The target is a bacterial DUF6794 domain-containing protein, and the binder is a 114-residue nanobody.

Target sequence: MVDWNYPRTVDQAVERLISDLSLKDRVYVANLAREDLYLIHISLRSHIGQELGLWSGNKDLIESCRVMSGSPELRADQCPAVILEALWKKLRETHTLREVENKGFRQCGQ

Starting design: QVQLQESGGGLVQAGGSLRLSCAASGSTISDRFAGWYRQAPGKQREFVAISLLTLRLYAGSVKGRFTISRDNAKNTVYLQMNSLEPEDTAVYYCNVVIGRTLYWGQGTQVTVSA

Predicted starting complex, target first:
């Protein structure tokens, strides 16, 4: 596998991380309260930094984190928190039961 | 009151194997986060392996050679290290999440000679 094919955006990084998670893992993360997010930050920060190229000069991903956070001087070592918050928010949208807003269409079930 | 005790380190020849153990006392470990990290002299601590429920993630440098596992009945996390190389020489640390708290072990030295 060619390791130089790092994700270049936060959305791509989140998709990569989700693809590595089982349903049980996704549900666990989705059910974390915001005050408990530090648990995944301290557990996954090193993996994200090392394996998504943040420590190795993945400038595109770092820039995507800066745009998403609104922090143009965000350092590489701060990017995992941005990515993990985005992961958490995404999983809460996709792995919790949601009431369908009635706009005249049905939501596809999972 | 929770304590982690690492063991299984030592001196081994290149190509050899070791199994590190990280036994918890004072509370029961769960299927939540557990991990192994290492720090070589003069380097920053780096990620080696983590476990989250069914997920197993590895640093690229150890993938295929190292395996993280758990035995919840023994309240222990393991790191099986095969095909060891001199570059694997480091102090290895485990951590686990119990409840809402992250706990770290004291470290165990692994030395791989050429």
């Amino acid at each position: 596998m060619v390791d130089w094919n790092y994700p270049r955006t936060v959305d791509q990084a989140v998709e990569r991380l989700i693809s590595d998670l089982s349903l049980k893992d996704r549900v666990y993360v989705a059910n974390l309260a915001r005050e408990d997010l530090y648990l995944i930050h301290i557990s996954l920060r090193s993996h994200i930094g090392q394996e998504l190229g943040l420590w190795s000069g993945n400038k595109d991903l770092i820039e995507s984190c800066r745009v998403m956070s609104g922090s143009p001087e965000l350092r590489a070592d701060q990017c995992p928190a941005v990515i993990l918050e985005a992961l958490w928010k995404k999983l809460r949208e996709t792995h919790t039961l949601r009431e369908v807003e009635n706009k005249g269409f049905r939501q596809c079930g999972q | 009151q929770v304590q982690l005790q690492e063991s299984g380190g030592g001196l081994v020849q290149a190509g050899g194997s070791l199994r590190l153990s990280c036994a918890a006392s004072g509370s029961t470990i769960s299927d939540r986060f557990a991990g192994w990290y290492r720090q070589a002299p003069g380097k920053q601590r780096e990620f080696v392996a983590i476990s989250l429920l069914t997920l197993r993630l590895y640093a690229g440098s150890v993938k295929g050679r190292f395996t993280i596992s758990r035995d919840n009945a023994k309240n222990t996390v393991y790191l099986q290290m095969n095909s060891l190389e001199p570059e694997d020489t480091a102090v290895y640390y485990c951590n686990v999440v119990i409840g809402r708290t992250l706990y770290w072990g004291q470290g165990t030295q692994v030395t791989v000679s050429a």

All structures and outcomes here come from model predictions, not from experiments. Numbering runs sequentially along each chain, without an antibody scheme.

The starting nanobody lies against a mostly helical surface. Its CDR2 covers the target's Asp20 to Tyr28, along with Leu44 and His47, while CDR1 touches Tyr28 and Ser43 and CDR3 reaches Asp36 and Ile42. The framework meets the target from Ser43 to Glu51. Each variant is compared with the parent, the best design so far.

Is p.Arg100Met, which removes a CDR3 salt bridge to the target's Asp36, something I'd regret ordering?

Probably; predicted binding gets worse, and the variant cannot be placed reliably on the target. Methionine is long and flexible but has no charge to offer aspartate, which may explain the loss.

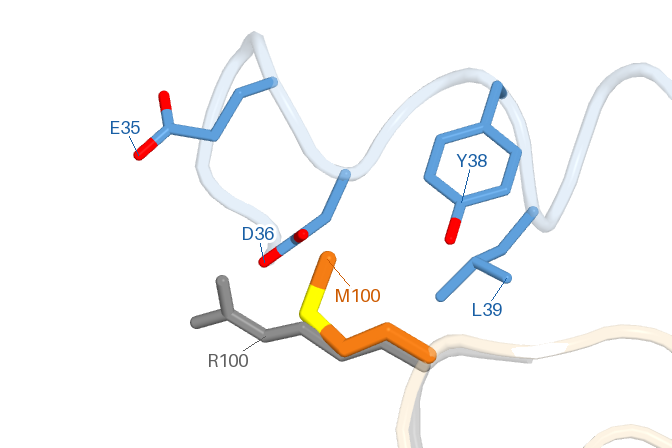
p.Arg100Met overlaid on the parent's pose near the target's Glu35, Asp36 and Tyr38, with the old side chain gray, the new one orange and target residues blue. Here and below, any dashes link polar atoms that lie close in one sampled model; only those that persist from model to model count as bonds in the text.

How's binding affected by p.Arg100Tyr, at the same position facing the target's Asp36?

Negatively, in the prediction, and the binding arrangement is again uncertain. Tyrosine can donate a hydrogen bond, but that seems a poor substitute for a charge pair.

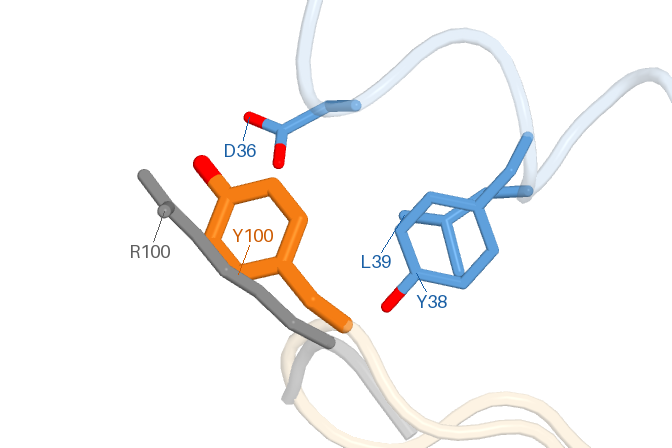
p.Arg100Tyr overlaid on the parent's pose near the target's Asp36 and Tyr38.

Could you tell me whether p.Leu52Phe, where CDR2 rests on the target's Asp25 and Tyr28, is likely to hurt the interaction?

No, it is predicted to help greatly, and this variant becomes the parent. Phe52 lies against the target's Val29, Ile40, Ser43 and Leu44, suggesting that the ring fills a largely hydrophobic patch better than leucine. The binder's Thr54 also gains contact with the target's Asp25, and its Arg100 hydrogen-bonds to the backbone of the target's Glu35.

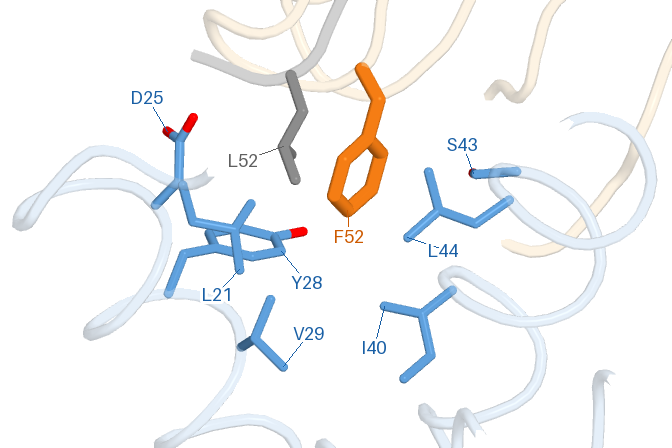
p.Leu52Phe among the target's Tyr28, Val29, Ile40, Ser43 and Leu44.

Would I regret ordering p.Arg100Leu, with the arginine now engaging the target's Glu35, Asp36 and Tyr38?

Probably; predicted binding is much worse, with no dependable placement on the target. Leucine's side chain offers neither a salt bridge nor a hydrogen bond, a likely mismatch for this acidic stretch.

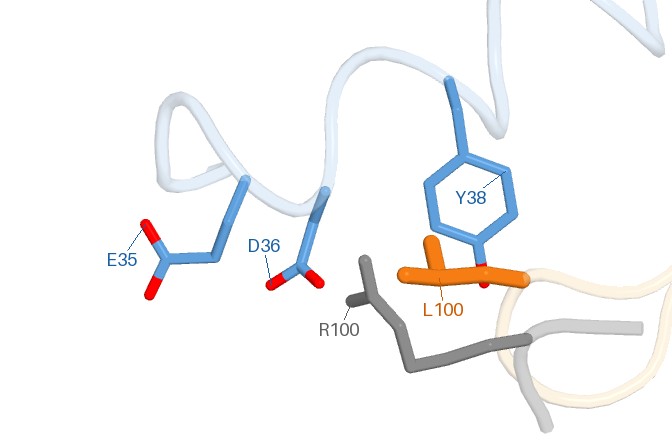
p.Arg100Leu overlaid on the parent's pose beside the target's Glu35, Asp36 and Tyr38.

How's binding affected by p.Val97Leu, where CDR3 leans on the target's Ile42?

Very positively, according to the model, so Leu97 is carried forward. It only grazes the target's Leu39 and Ile42, while the binder's Phe52 gains contact with that same Leu39. A longer hydrophobic side chain plausibly suits these neighbors, but such light contacts do not explain so large a gain.

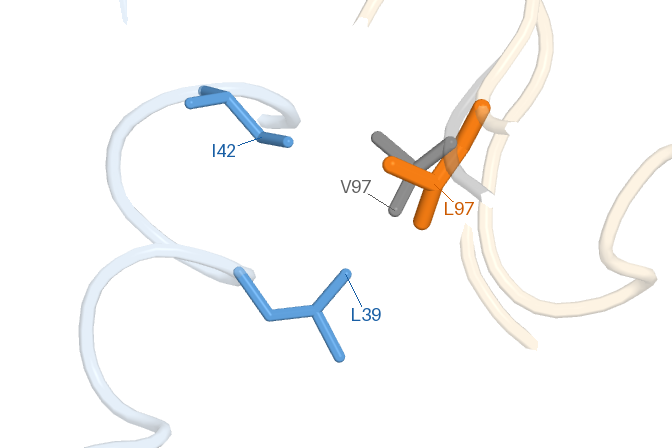
p.Val97Leu next to the target's Leu39 and Ile42.

Is p.Arg100His likely to hurt, given the arginine's hold on the target's Glu35, Asp36 and Tyr38?

Yes, weaker binding is predicted. His100 hydrogen-bonds to the target's Tyr38 but loses the acidic partners. Histidine is shorter and mostly neutral, so, like the other replacements here, it probably lacks arginine's combination of reach and charge.

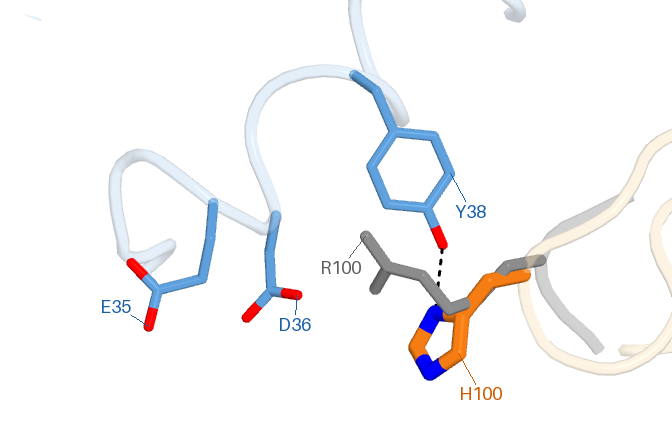
p.Arg100His beside the target's Glu35, Asp36 and Tyr38.

Would I regret p.Phe33Ser + p.Leu57Tyr + p.Leu102Phe, whose original residues touch the target's Ser43, His47 and Ile42, respectively?

Probably; predicted binding falls sharply. On the target, Ser43 hydrogen-bonds with the new serine, Asp20, Leu44 and His47 meet the tyrosine, and Ile42 meets the phenylalanine. However, the binder's Phe52 loses the target's Val29 and Leu39. Disturbed hydrophobic packing may be the cost, though no single replacement can be blamed.

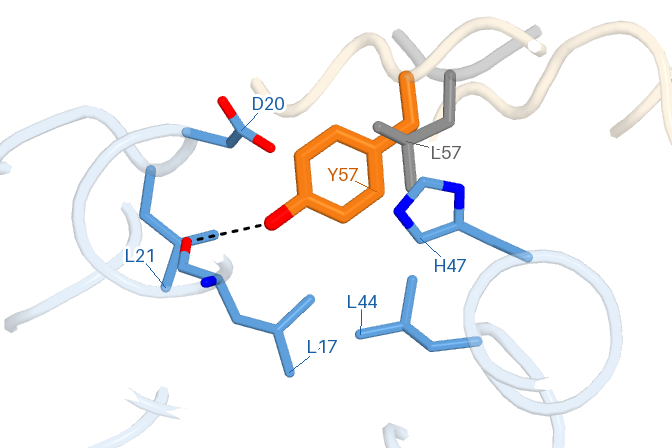
p.Leu57Tyr near the target's Asp20, Leu44 and His47.

How's binding affected by p.Leu53Arg + p.Thr54Ser + p.Leu55Met in CDR2, where Leu53 touches the target's Asp25 and Tyr28, Thr54 hydrogen-bonds to its Ser22 and Asp25, and Leu55 touches its Asp20?

Positively, in the prediction, and all three enter the parent. Arg53 rests on the target's Tyr28, Ser54 hydrogen-bonds to its Asp25, and Met55 lies against its Leu21 and Asp25, with a backbone hydrogen bond to the latter. Elsewhere, the binder's Phe33, Ile50 and Phe52 gain the target's Leu39, Ser43 and Tyr28, respectively, while some CDR1 and framework contacts lapse. The loop may sit better overall, but this variant cannot apportion the credit.

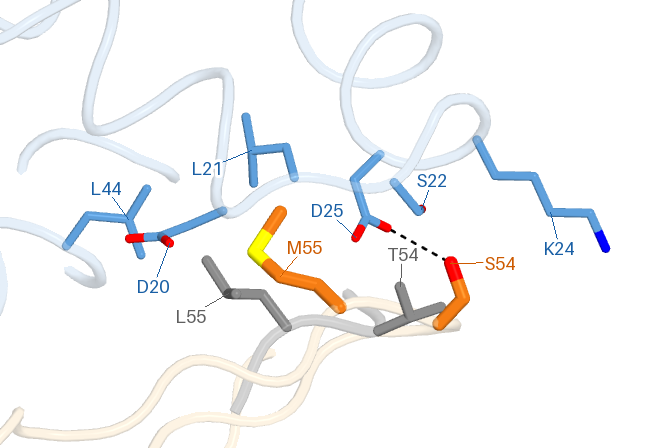
p.Leu55Met + p.Thr54Ser near the target's Asp20, Leu21, Ser22 and Asp25.

Could you let me know whether p.Ser54Arg, replacing a hydrogen-bond partner of the target's Asp25, is likely to hurt?

Yes, it is expected to hurt badly. Despite its complementary charge, Arg54 hardly reaches the target's Asp25, and the binder's Ile50 loses the target's Ser43. A short hydroxyl side chain seems better placed for this aspartate.

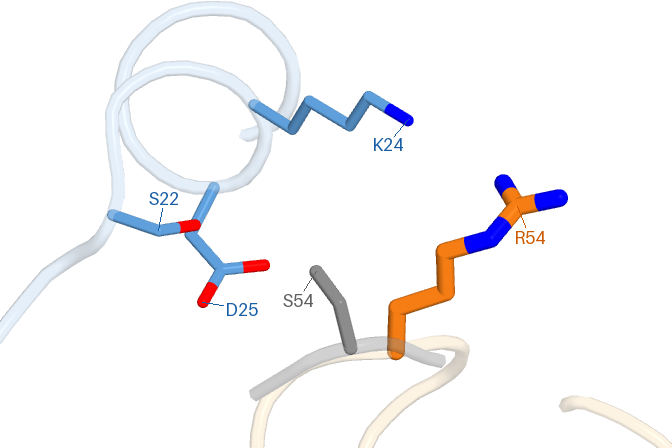
p.Ser54Arg near the target's Ser22, Lys24 and Asp25.

Is p.Gly99Asn, at a CDR3 position that just brushes the target's Tyr38, something I'd regret ordering?

Probably; modelled binding gets worse. Asn99 finds no lasting partner, and contacts shift elsewhere, with the binder's Met55 losing its backbone hydrogen bond to the target's Asp25. Glycine may permit a favorable loop shape, though the contacts do not establish this.

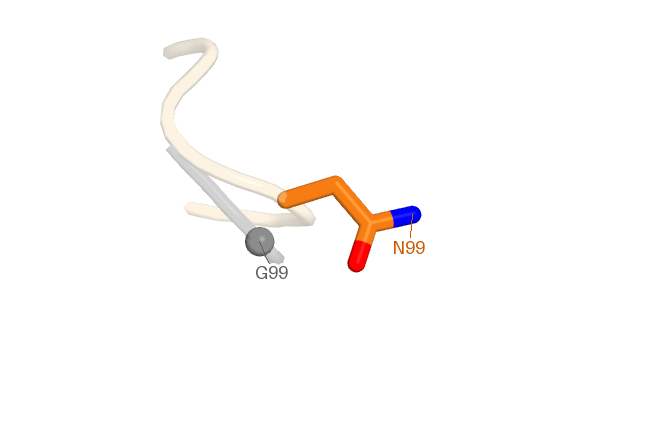
p.Gly99Asn, with no target residue close enough to be drawn.

How's binding affected by p.Phe33Gln, where the CDR1 ring lies against the target's Leu39 and Ser43?

Negatively, the model predicts. Gln33 keeps the target's Ser43, but both it and the binder's Leu97 lose the target's Leu39. A polar side chain probably covers that leucine less well than a ring does.

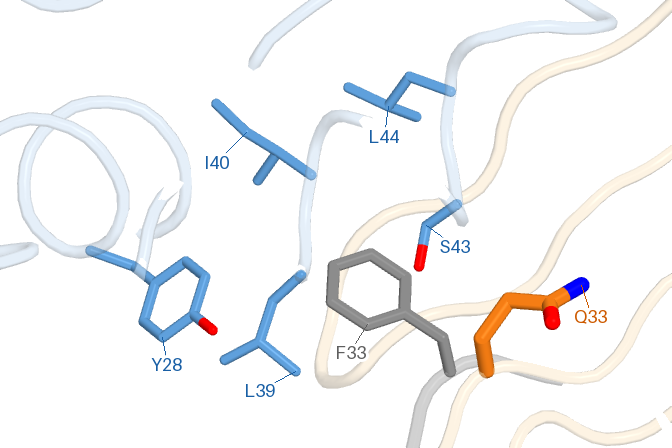
p.Phe33Gln near the target's Leu39 and Ser43.

Is p.Phe52Met + p.Leu57His + p.Leu97His likely to hurt, when Phe52 touches the target's Tyr28, Leu57 its Asp20 and His47, and Leu97 its Leu39 and Ile42?

Yes, predicted binding is far weaker, and no trustworthy arrangement emerges. Removing a ring and making two leucine positions polar may erode hydrophobic packing, but the effects cannot be separated.

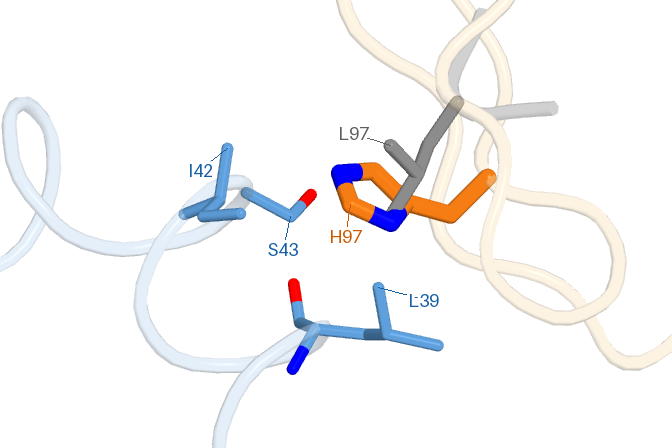
p.Leu97His near the target's Leu39, Ile42 and Ser43.

Would I regret ordering p.Leu57Arg, where the leucine sits against the target's Asp20 and His47?

Probably; predicted binding gets much worse. Arg57 forms a salt bridge with the target's Asp20 and keeps its His47, yet the binder's Ile50 loses the target's Ser43 and Leu44, and its Phe33 loses Leu39 there. The new charge pair seems not to repay the lost packing.

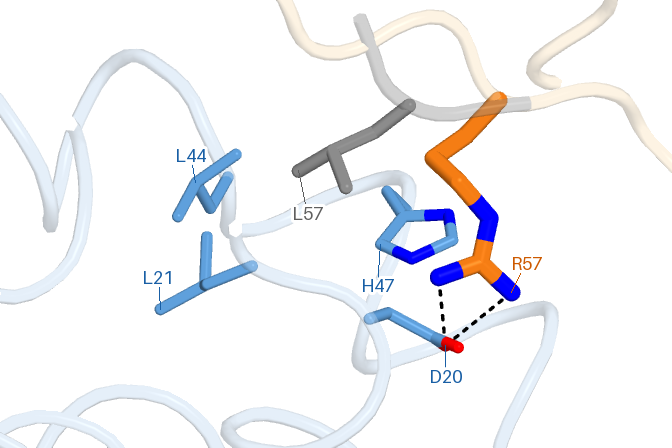
p.Leu57Arg among the target's Asp20, Leu44 and His47.

How's binding affected by p.Phe52Leu + p.Ser54Gly + p.Ala59Lys, where Phe52 touches the target's Tyr28, Ser54 hydrogen-bonds to its Asp25, and Ala59 skims its Gln50 and Glu51?

Very negatively, in the prediction. Leu52 keeps the target's Tyr28 and Lys59 meets its Glu51, but Gly54 loses the hydrogen bond to its Asp25. The binder's Phe33, Ile50 and Leu57 also shed contacts. Giving up the ring and the hydroxyl could both matter, though neither is isolated here.

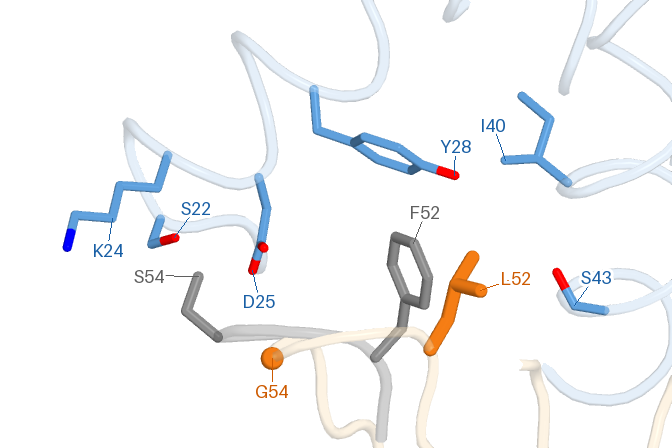
p.Phe52Leu + p.Ser54Gly near the target's Asp25, Tyr28, Ile40 and Ser43.

Could you tell me whether p.Met55Lys is likely to hurt, given that methionine lies against the target's Leu21 and Asp25, with a backbone hydrogen bond to the aspartate?

Yes, it is predicted to hurt severely, leaving the nanobody's placement uncertain. Lysine has similar reach, but its charged tip may be unwelcome beside the target's Leu21, even with aspartates nearby.

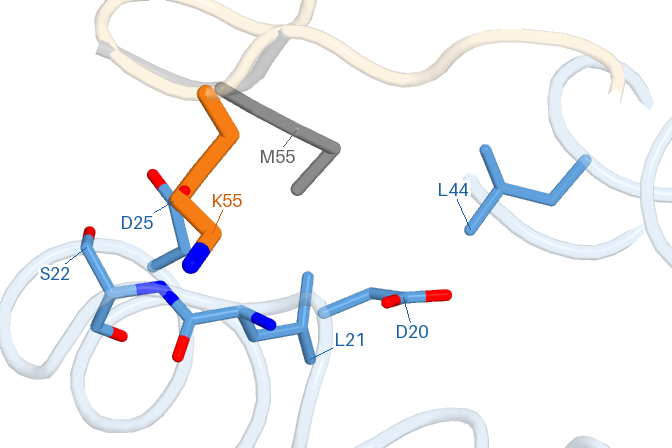
p.Met55Lys overlaid on the parent's pose near the target's Asp20, Leu21 and Asp25.

Would I regret p.Met55Leu, restoring the starting residue where methionine meets the target's Leu21 and Asp25?

Probably; predicted binding weakens. Leu55 keeps the packing and backbone hydrogen bond with the target's Asp25 but misses its Leu21. This single reversal supports methionine's own contribution to the parent, probably because it is both long and nonpolar.

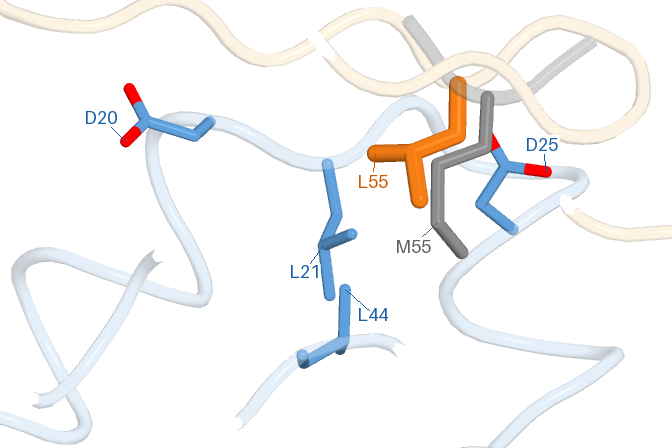
p.Met55Leu near the target's Asp20, Leu21, Asp25 and Leu44.

The best design overall carries p.Leu52Phe + p.Leu53Arg + p.Thr54Ser + p.Leu55Met + p.Val97Leu. It is predicted to bind far better than the starting design, with a confidently modelled interface.

Final design: QVQLQESGGGLVQAGGSLRLSCAASGSTISDRFAGWYRQAPGKQREFVAISFRSMRLYAGSVKGRFTISRDNAKNTVYLQMNSLEPEDTAVYYCNVLIGRTLYWGQGTQVTVSA

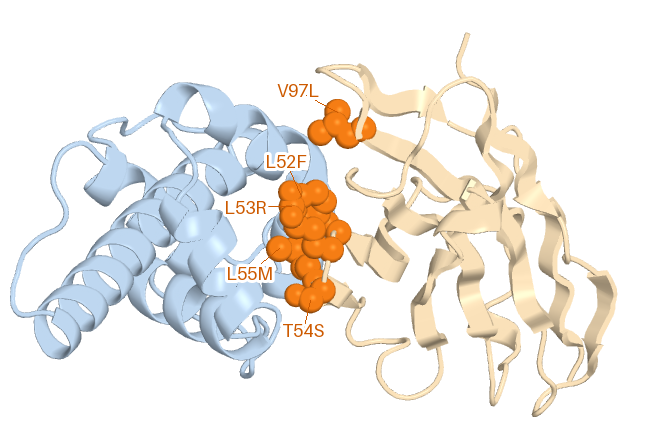
The whole final complex, with the target pale blue, the binder pale orange and side chains that differ from the start shown as orange spheres.

The predictions favor hydrophobic coverage of this target's helices. That means phenylalanine at binder position 52, finally resting on the target's Tyr28, and the binder's Phe33 and Leu97 over the target's Leu39, with Leu97 also covering the target's Ile42. They favor the binder's Met55 reaching the target's Leu21 and its Leu57 beside the target's Asp20 and His47. The binder's Phe47, Ile50, Arg53, Gly60 and Leu102 complete the interface, though none is varied alone.

Among polar contacts, the predictions favor a small hydroxyl side chain at binder position 54 for the target's Asp25. Arginine at 100 beats every replacement tried, although the final model shows it only against the target's Tyr38, so the salt bridge may not be the whole explanation. Glycine is preferred over asparagine at 99. The changes to avoid are a polar side chain at 33, loss of Arg100, and long positive side chains at 54, 55 or 57, however inviting the target's nearby aspartates look.